Design review of a minibinder against phosphoenolpyruvate carboxykinase

Target, phosphoenolpyruvate carboxykinase: MAKKLWSVFTDDLDHCYFTGSPYVERHHIFEGRQGYGPKSENRGFIIPLRYDLHPNGSQFQATAENKQIDNKLKRMAQEYYEEHYGSREDFRQEFGKSYL

Starting binder: NEALIERFSEQLAPYIQRLKELIRRVVEEYPDNPDLRRAVRRVRRRRRRIMRRLGKMYFEAESPGERKLVIALGRENQRFSRRQLRRAVRRAQ

All structures and binding effects described here were computed rather than measured, and they may be mistaken.

1. The starting binder, the first template, received leucine 69 to isoleucine and glutamate 76 to aspartate. The predicted effect was strongly negative. Leu69 had rested against target Glu65 and Ile69, while Glu76 had touched target Thr19 and formed a salt bridge with Arg50. The variant could not be placed reliably, and neither mutation could be blamed alone.

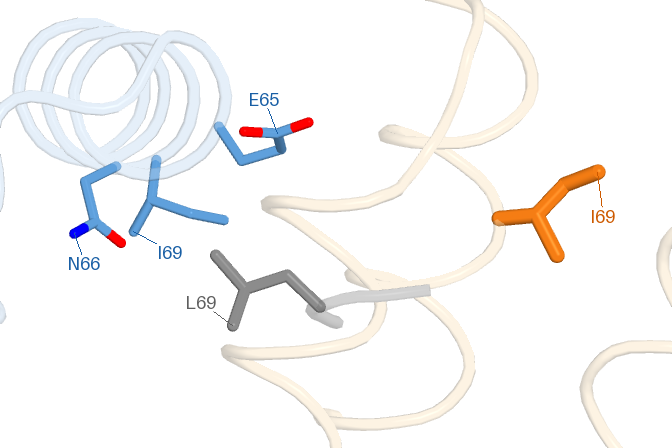
Leucine 69 to isoleucine, with the old side chain gray, the new one orange, and target Glu65, Asn66 and Ile69 blue. The close-ups each come from a single predicted structure, whose polar contacts are dashed; some don't hold up in repeat predictions, and the text doesn't count them.

2. Glutamine 84 to leucine, in the third helix, had a positive predicted effect, and this variant became the template. Neither side chain touched the target steadily, so any benefit was probably indirect. Elsewhere, binder Ile50 gained packing against target Phe18, and binder Leu69 and Leu73 reached target Leu53.

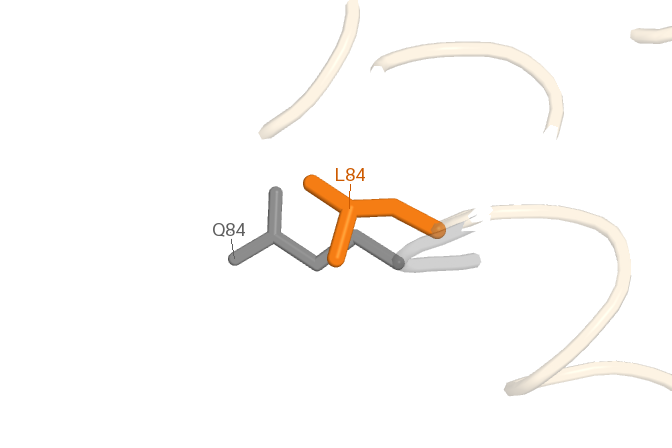
Glutamine 84 to leucine, with no target residue near enough to draw.

3. Asparagine 1, glutamate 62 and glutamate 76 all went to aspartate, with a strongly negative predicted effect. Position 1 made no steady contact either way. The shorter Asp62, in a loop, lost target Gln68 and the salt bridge to Lys72, whereas Asp76 still held target Thr19 and Arg50. Lost reach at 62 may have mattered, but the whole binder also shifted.

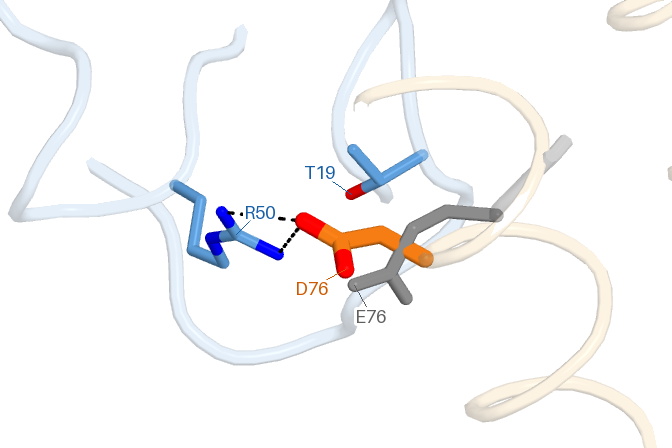
Glutamate 76 to aspartate, beside target Thr19 and Arg50.

4. For leucine 54 to tryptophan with glutamate 76 to aspartate, the predicted effect was sharply negative. Leu54, in the second helix, had lain against target Phe18, where a bulky indole may not fit. No dependable pose emerged to separate that possibility from the shortening of the acid facing target Arg50.

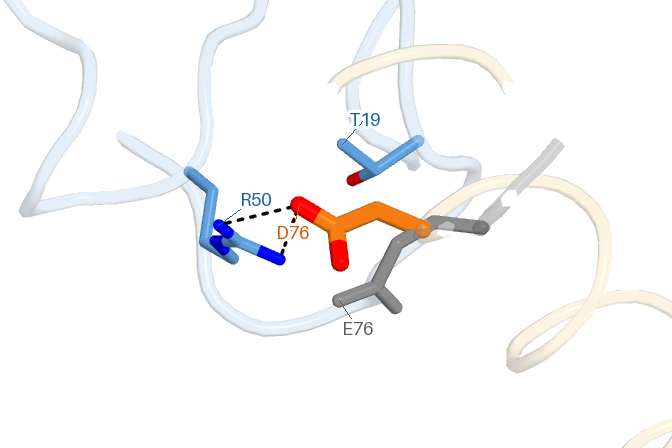
Target Thr19 and Arg50 around the mutation of glutamate 76 to aspartate.

5. This step combined arginine 53 to glycine, glutamate 62 to serine and glutamate 66 to leucine. Its predicted effect was heavily negative. Arg53 had packed against target Met76 and paired with Glu79, and both glutamates had paired with target Lys72. Removing those charges while putting flexible glycine into a helix plausibly explained why the binder found no convincing position.

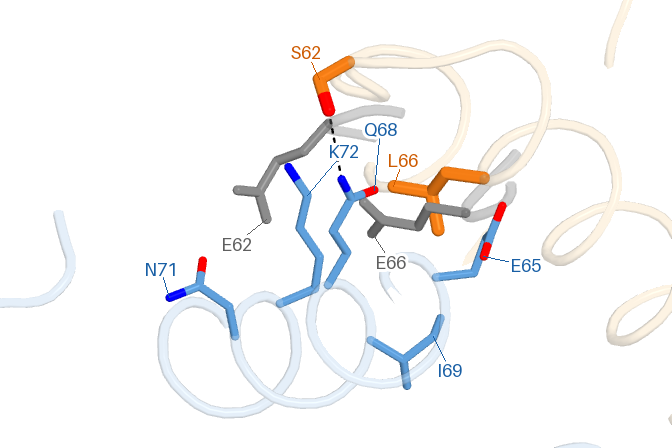
Glutamate 66 to leucine and glutamate 62 to serine, near target Gln68, Ile69 and Lys72.

6. Lysine 56 to isoleucine, glutamate 62 to arginine and phenylalanine 80 to tyrosine together had a large negative predicted effect. Position 56 lost its salt bridge to target Glu79, and the charge reversal at 62 removed one to target Lys72. Tyr80 stayed against target Gly20 but left Thr19. The broken charge pairs were likely contributors, though neither was isolated.

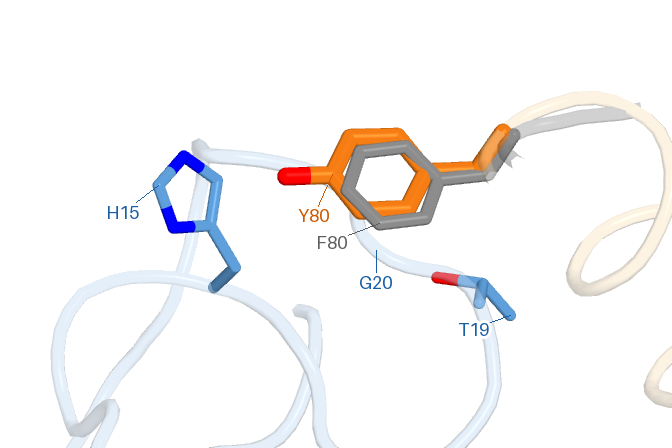
Phenylalanine 80 to tyrosine, with target His15, Thr19 and Gly20.

7. Next came methionine 57 to phenylalanine, glutamate 66 to tyrosine and glutamate 76 to glutamine, and the predicted effect was strongly negative. Met57 had sat among target Phe18, Ile69 and Lys72. The other mutations removed acids paired with target Lys72 and Arg50, a possible cause, but the new complex was too uncertain to interpret.

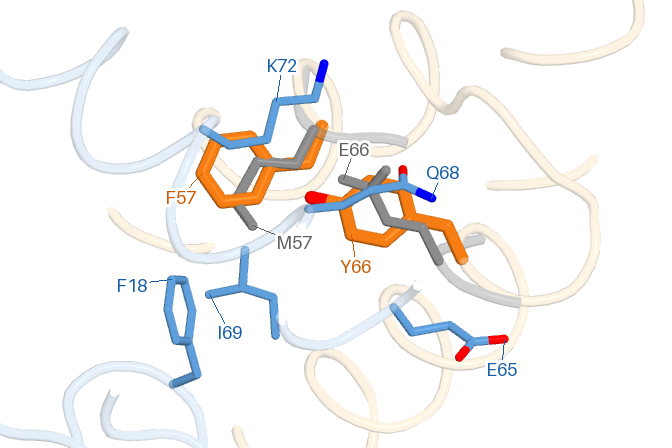
Glutamate 66 to tyrosine and methionine 57 to phenylalanine, near target Phe18, Gln68 and Lys72.

8. On its own, glutamate 66 to methionine had a strongly negative predicted effect. Met66, early in the third helix, kept contact with target Gln68 and added Glu65 and Ile69, but could not form the salt bridge to Lys72. Binder Arg46 also lost its hydrogen bonds to the target backbone. Extra packing apparently did not make up for the missing charge.

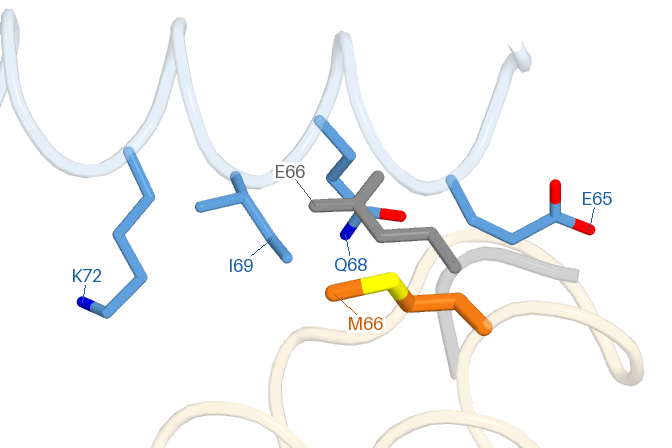
Glutamate 66 to methionine, among target Glu65, Gln68, Ile69 and Lys72.

9. Leucine 54 to methionine was paired with glutamate 66 to aspartate. The predicted effect was negative by a wide margin, and no trustworthy pose remained. Aspartate kept the charge but may have fallen short of target Lys72, or the more flexible methionine may have covered target Phe18 less well.

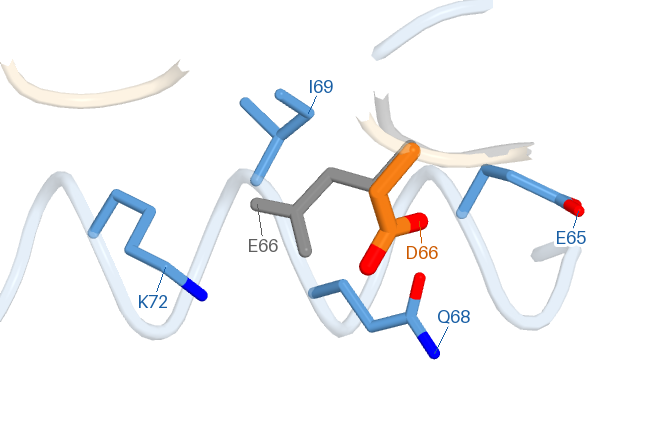
Glutamate 66 to aspartate, shown with target Gln68, Ile69 and Lys72.

10. With leucine 69 to arginine, the predicted effect was roughly neutral, so the template from step 2 stayed. Arg69 kept packing against target Glu65, traded Leu53 for Ile69 and hydrogen-bonded to Asn66. Binder Glu62 and Ser63 meanwhile lost their contacts with target Gln68, perhaps cancelling the gain.

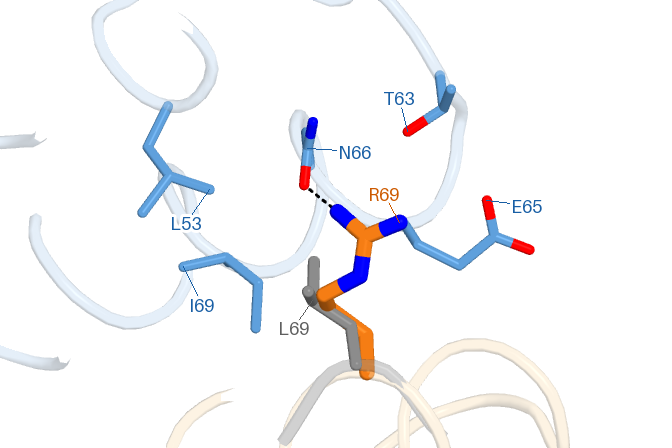
Leucine 69 to arginine, near target Leu53, Glu65, Asn66 and Ile69.

11. Arginine 49 to isoleucine and leucine 69 to asparagine produced a large negative predicted effect. Arg49 had only grazed target Phe9 and Tyr17, and Ile49 made no lasting contact. The polar Asn69 kept target Glu65 but lost Leu53. Salt bridges from binder Arg53 and Glu60 to target Glu79 and Arg75 also disappeared, suggesting damage beyond the mutated sites.

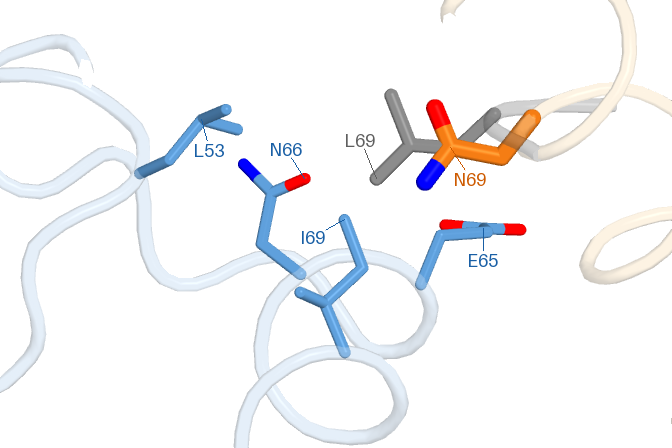
Leucine 69 to asparagine, beside target Leu53, Glu65 and Asn66.

12. When serine 63 went to tyrosine and phenylalanine 80 to leucine, the predicted effect was strongly negative. The small loop serine had hydrogen-bonded to target Gln68, which tyrosine merely brushed. Leu80 kept target Gly20 and exchanged Thr19 for Ser21. Either the lost hydrogen bond or the lost ring at 80 could have been responsible.

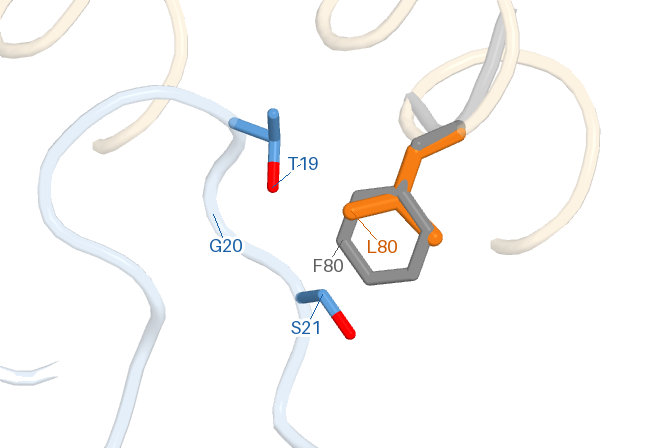
Phenylalanine 80 to leucine, with target Thr19, Gly20 and Ser21.

13. The mutations were glutamate 60 to tryptophan, glutamate 66 to histidine and asparagine 77 to glutamine. Their predicted effect was heavily negative. The glutamates had formed salt bridges with target Arg75 and Lys72, and Asn77 had hydrogen-bonded to the backbone of target Phe18. Disturbing these polar anchors together may have been too much, though no reliable complex was available to show it.

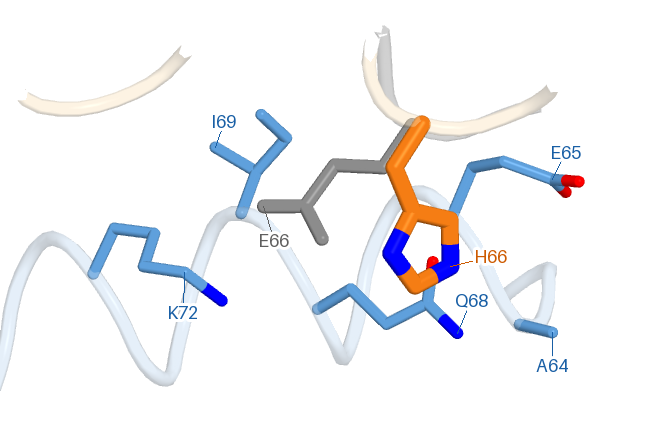
Glutamate 66 to histidine, near target Glu65, Gln68 and Lys72.

14. Leucine 69 to arginine was combined with phenylalanine 80 to tyrosine. The predicted effect was positive, and both entered the template. Arg69 left target Leu53, kept Glu65, hydrogen-bonded to Asn66 and formed a salt bridge with Asp52, despite the like charge of target Arg50 nearby. Tyr80 kept target Thr19 and moved from Gly20 to Ser21. Since Arg69 alone had been neutral, tyrosine appeared to help in this setting, possibly by adjusting how the helix sat.

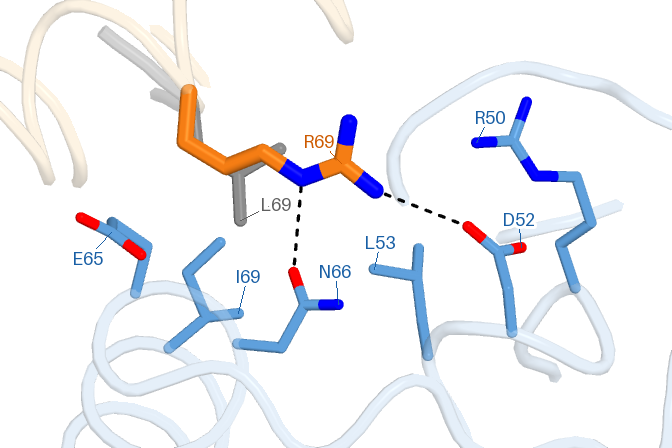
Leucine 69 to arginine, among target Arg50, Asp52, Glu65 and Asn66.

15. Leucine 73 to proline had a severely negative predicted effect. Binder Leu73 had nestled against target Phe18, Thr19 and Leu53. Proline offers less hydrophobic reach and lacks the backbone hydrogen that a helix needs, so it probably disrupted both this packing and the third helix. The variant's placement was unresolved.

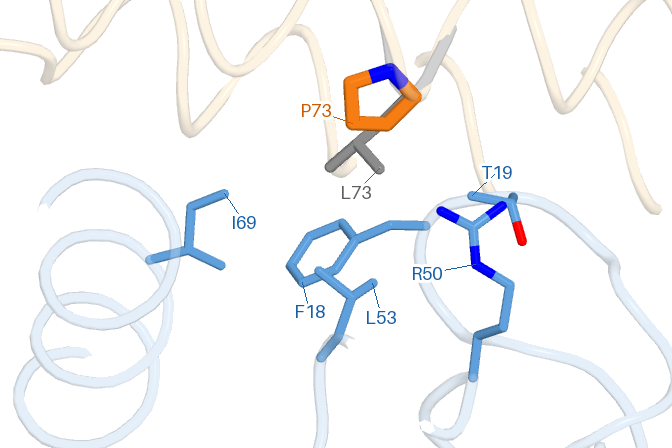
Leucine 73 to proline, with target Phe18, Thr19 and Leu53.

16. For isoleucine 50 to valine, in the second helix, the predicted effect was negative. One carbon smaller, valine still touched target Phe18 but no longer reached Thr19, suggesting that the site preferred the fuller side chain. Binder Arg49 also lost its salt bridge to target Asp11, and bridges gained elsewhere did not appear to compensate.

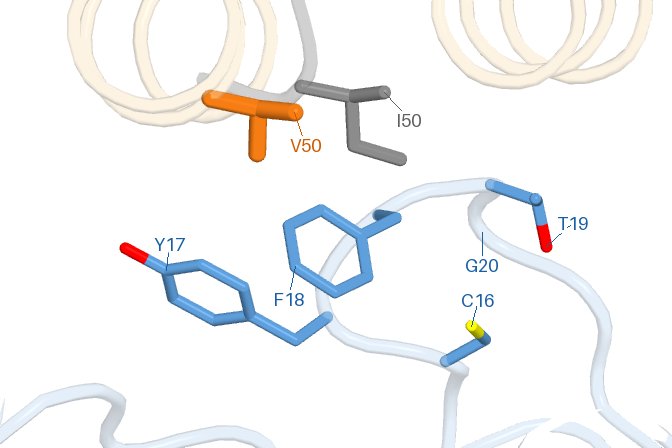
Isoleucine 50 to valine, beside target Tyr17, Phe18 and Thr19.

17. Isoleucine 16 to threonine and proline 31 to glycine left predicted binding essentially unchanged, and neither was kept. These positions, in the first helix and a loop, had no steady target contact before or after, which fitted the outcome.

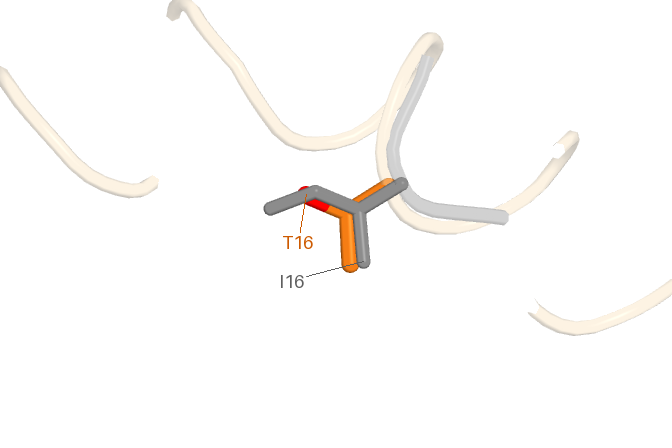
Isoleucine 16 to threonine, with no target residue close enough to show.

18. Glycine 55 to glutamine, methionine 57 to phenylalanine and serine 81 to phenylalanine had a positive predicted effect, and all were kept. Phe57 retained target Phe18 and Lys72, gave up Ile69 and reached target Leu73 and Met76, largely nonpolar surroundings that suit a ring. Positions 55 and 81 made no steady target contact, though replacing glycine may have stiffened the second helix. The credit could not be divided among them.

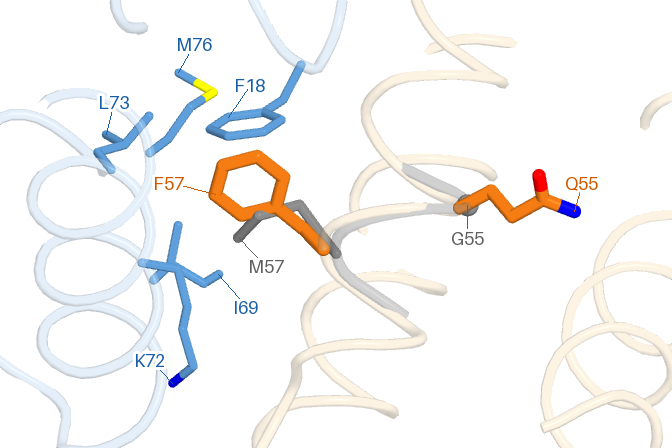
Methionine 57 to phenylalanine and glycine 55 to glutamine, with target Phe18, Lys72, Leu73 and Met76.

The best design carried the mutations of steps 2, 14 and 18, and their predicted effect relative to the start was strongly positive.

Final binder: NEALIERFSEQLAPYIQRLKELIRRVVEEYPDNPDLRRAVRRVRRRRRRIMRRLQKFYFEAESPGERKRVIALGRENQRYFRRLLRRAVRRAQ

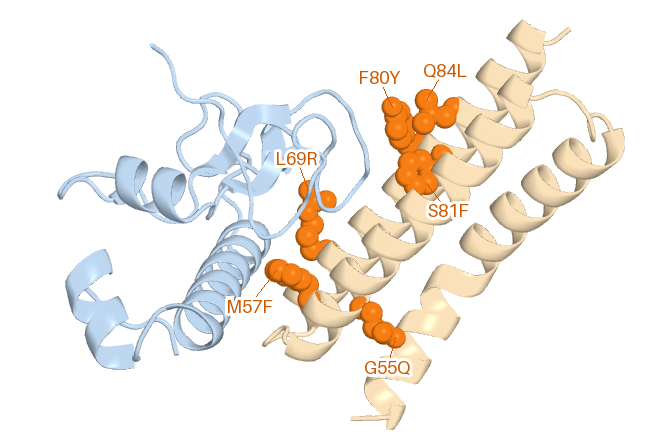
The final complex, with the target pale blue, the binder pale orange and the side chains that differ from the start as orange spheres.

The predictions favored a hydrophobic center around target Phe18, supplied by binder Ile50, Leu54, Phe57 and Leu73. Beside it, binder Arg46, Arg53 and Asn77 hydrogen-bonded to the backbone of the same target loop, and aromatic Tyr80 lay along target Gly20 to Pro22. Arginine at binder position 69, reaching target Asp52 and Asn66, was favored when accompanied by Tyr80. Leucine at 84 helped without steady contact.

Around that center, the favored designs matched charges: binder Glu62 and Glu66 with target Lys72, binder Glu76 with target Arg50, binder Lys56 with target Glu79, and binder Arg49 with target Asp11. The case was clearest for Glu66, the only one of these mutated alone. The predictions argued against trading that acid for packing, trimming Ile50 or putting proline at 73. They also disfavored every variant that shortened an interface glutamate to aspartate, although those always carried other mutations.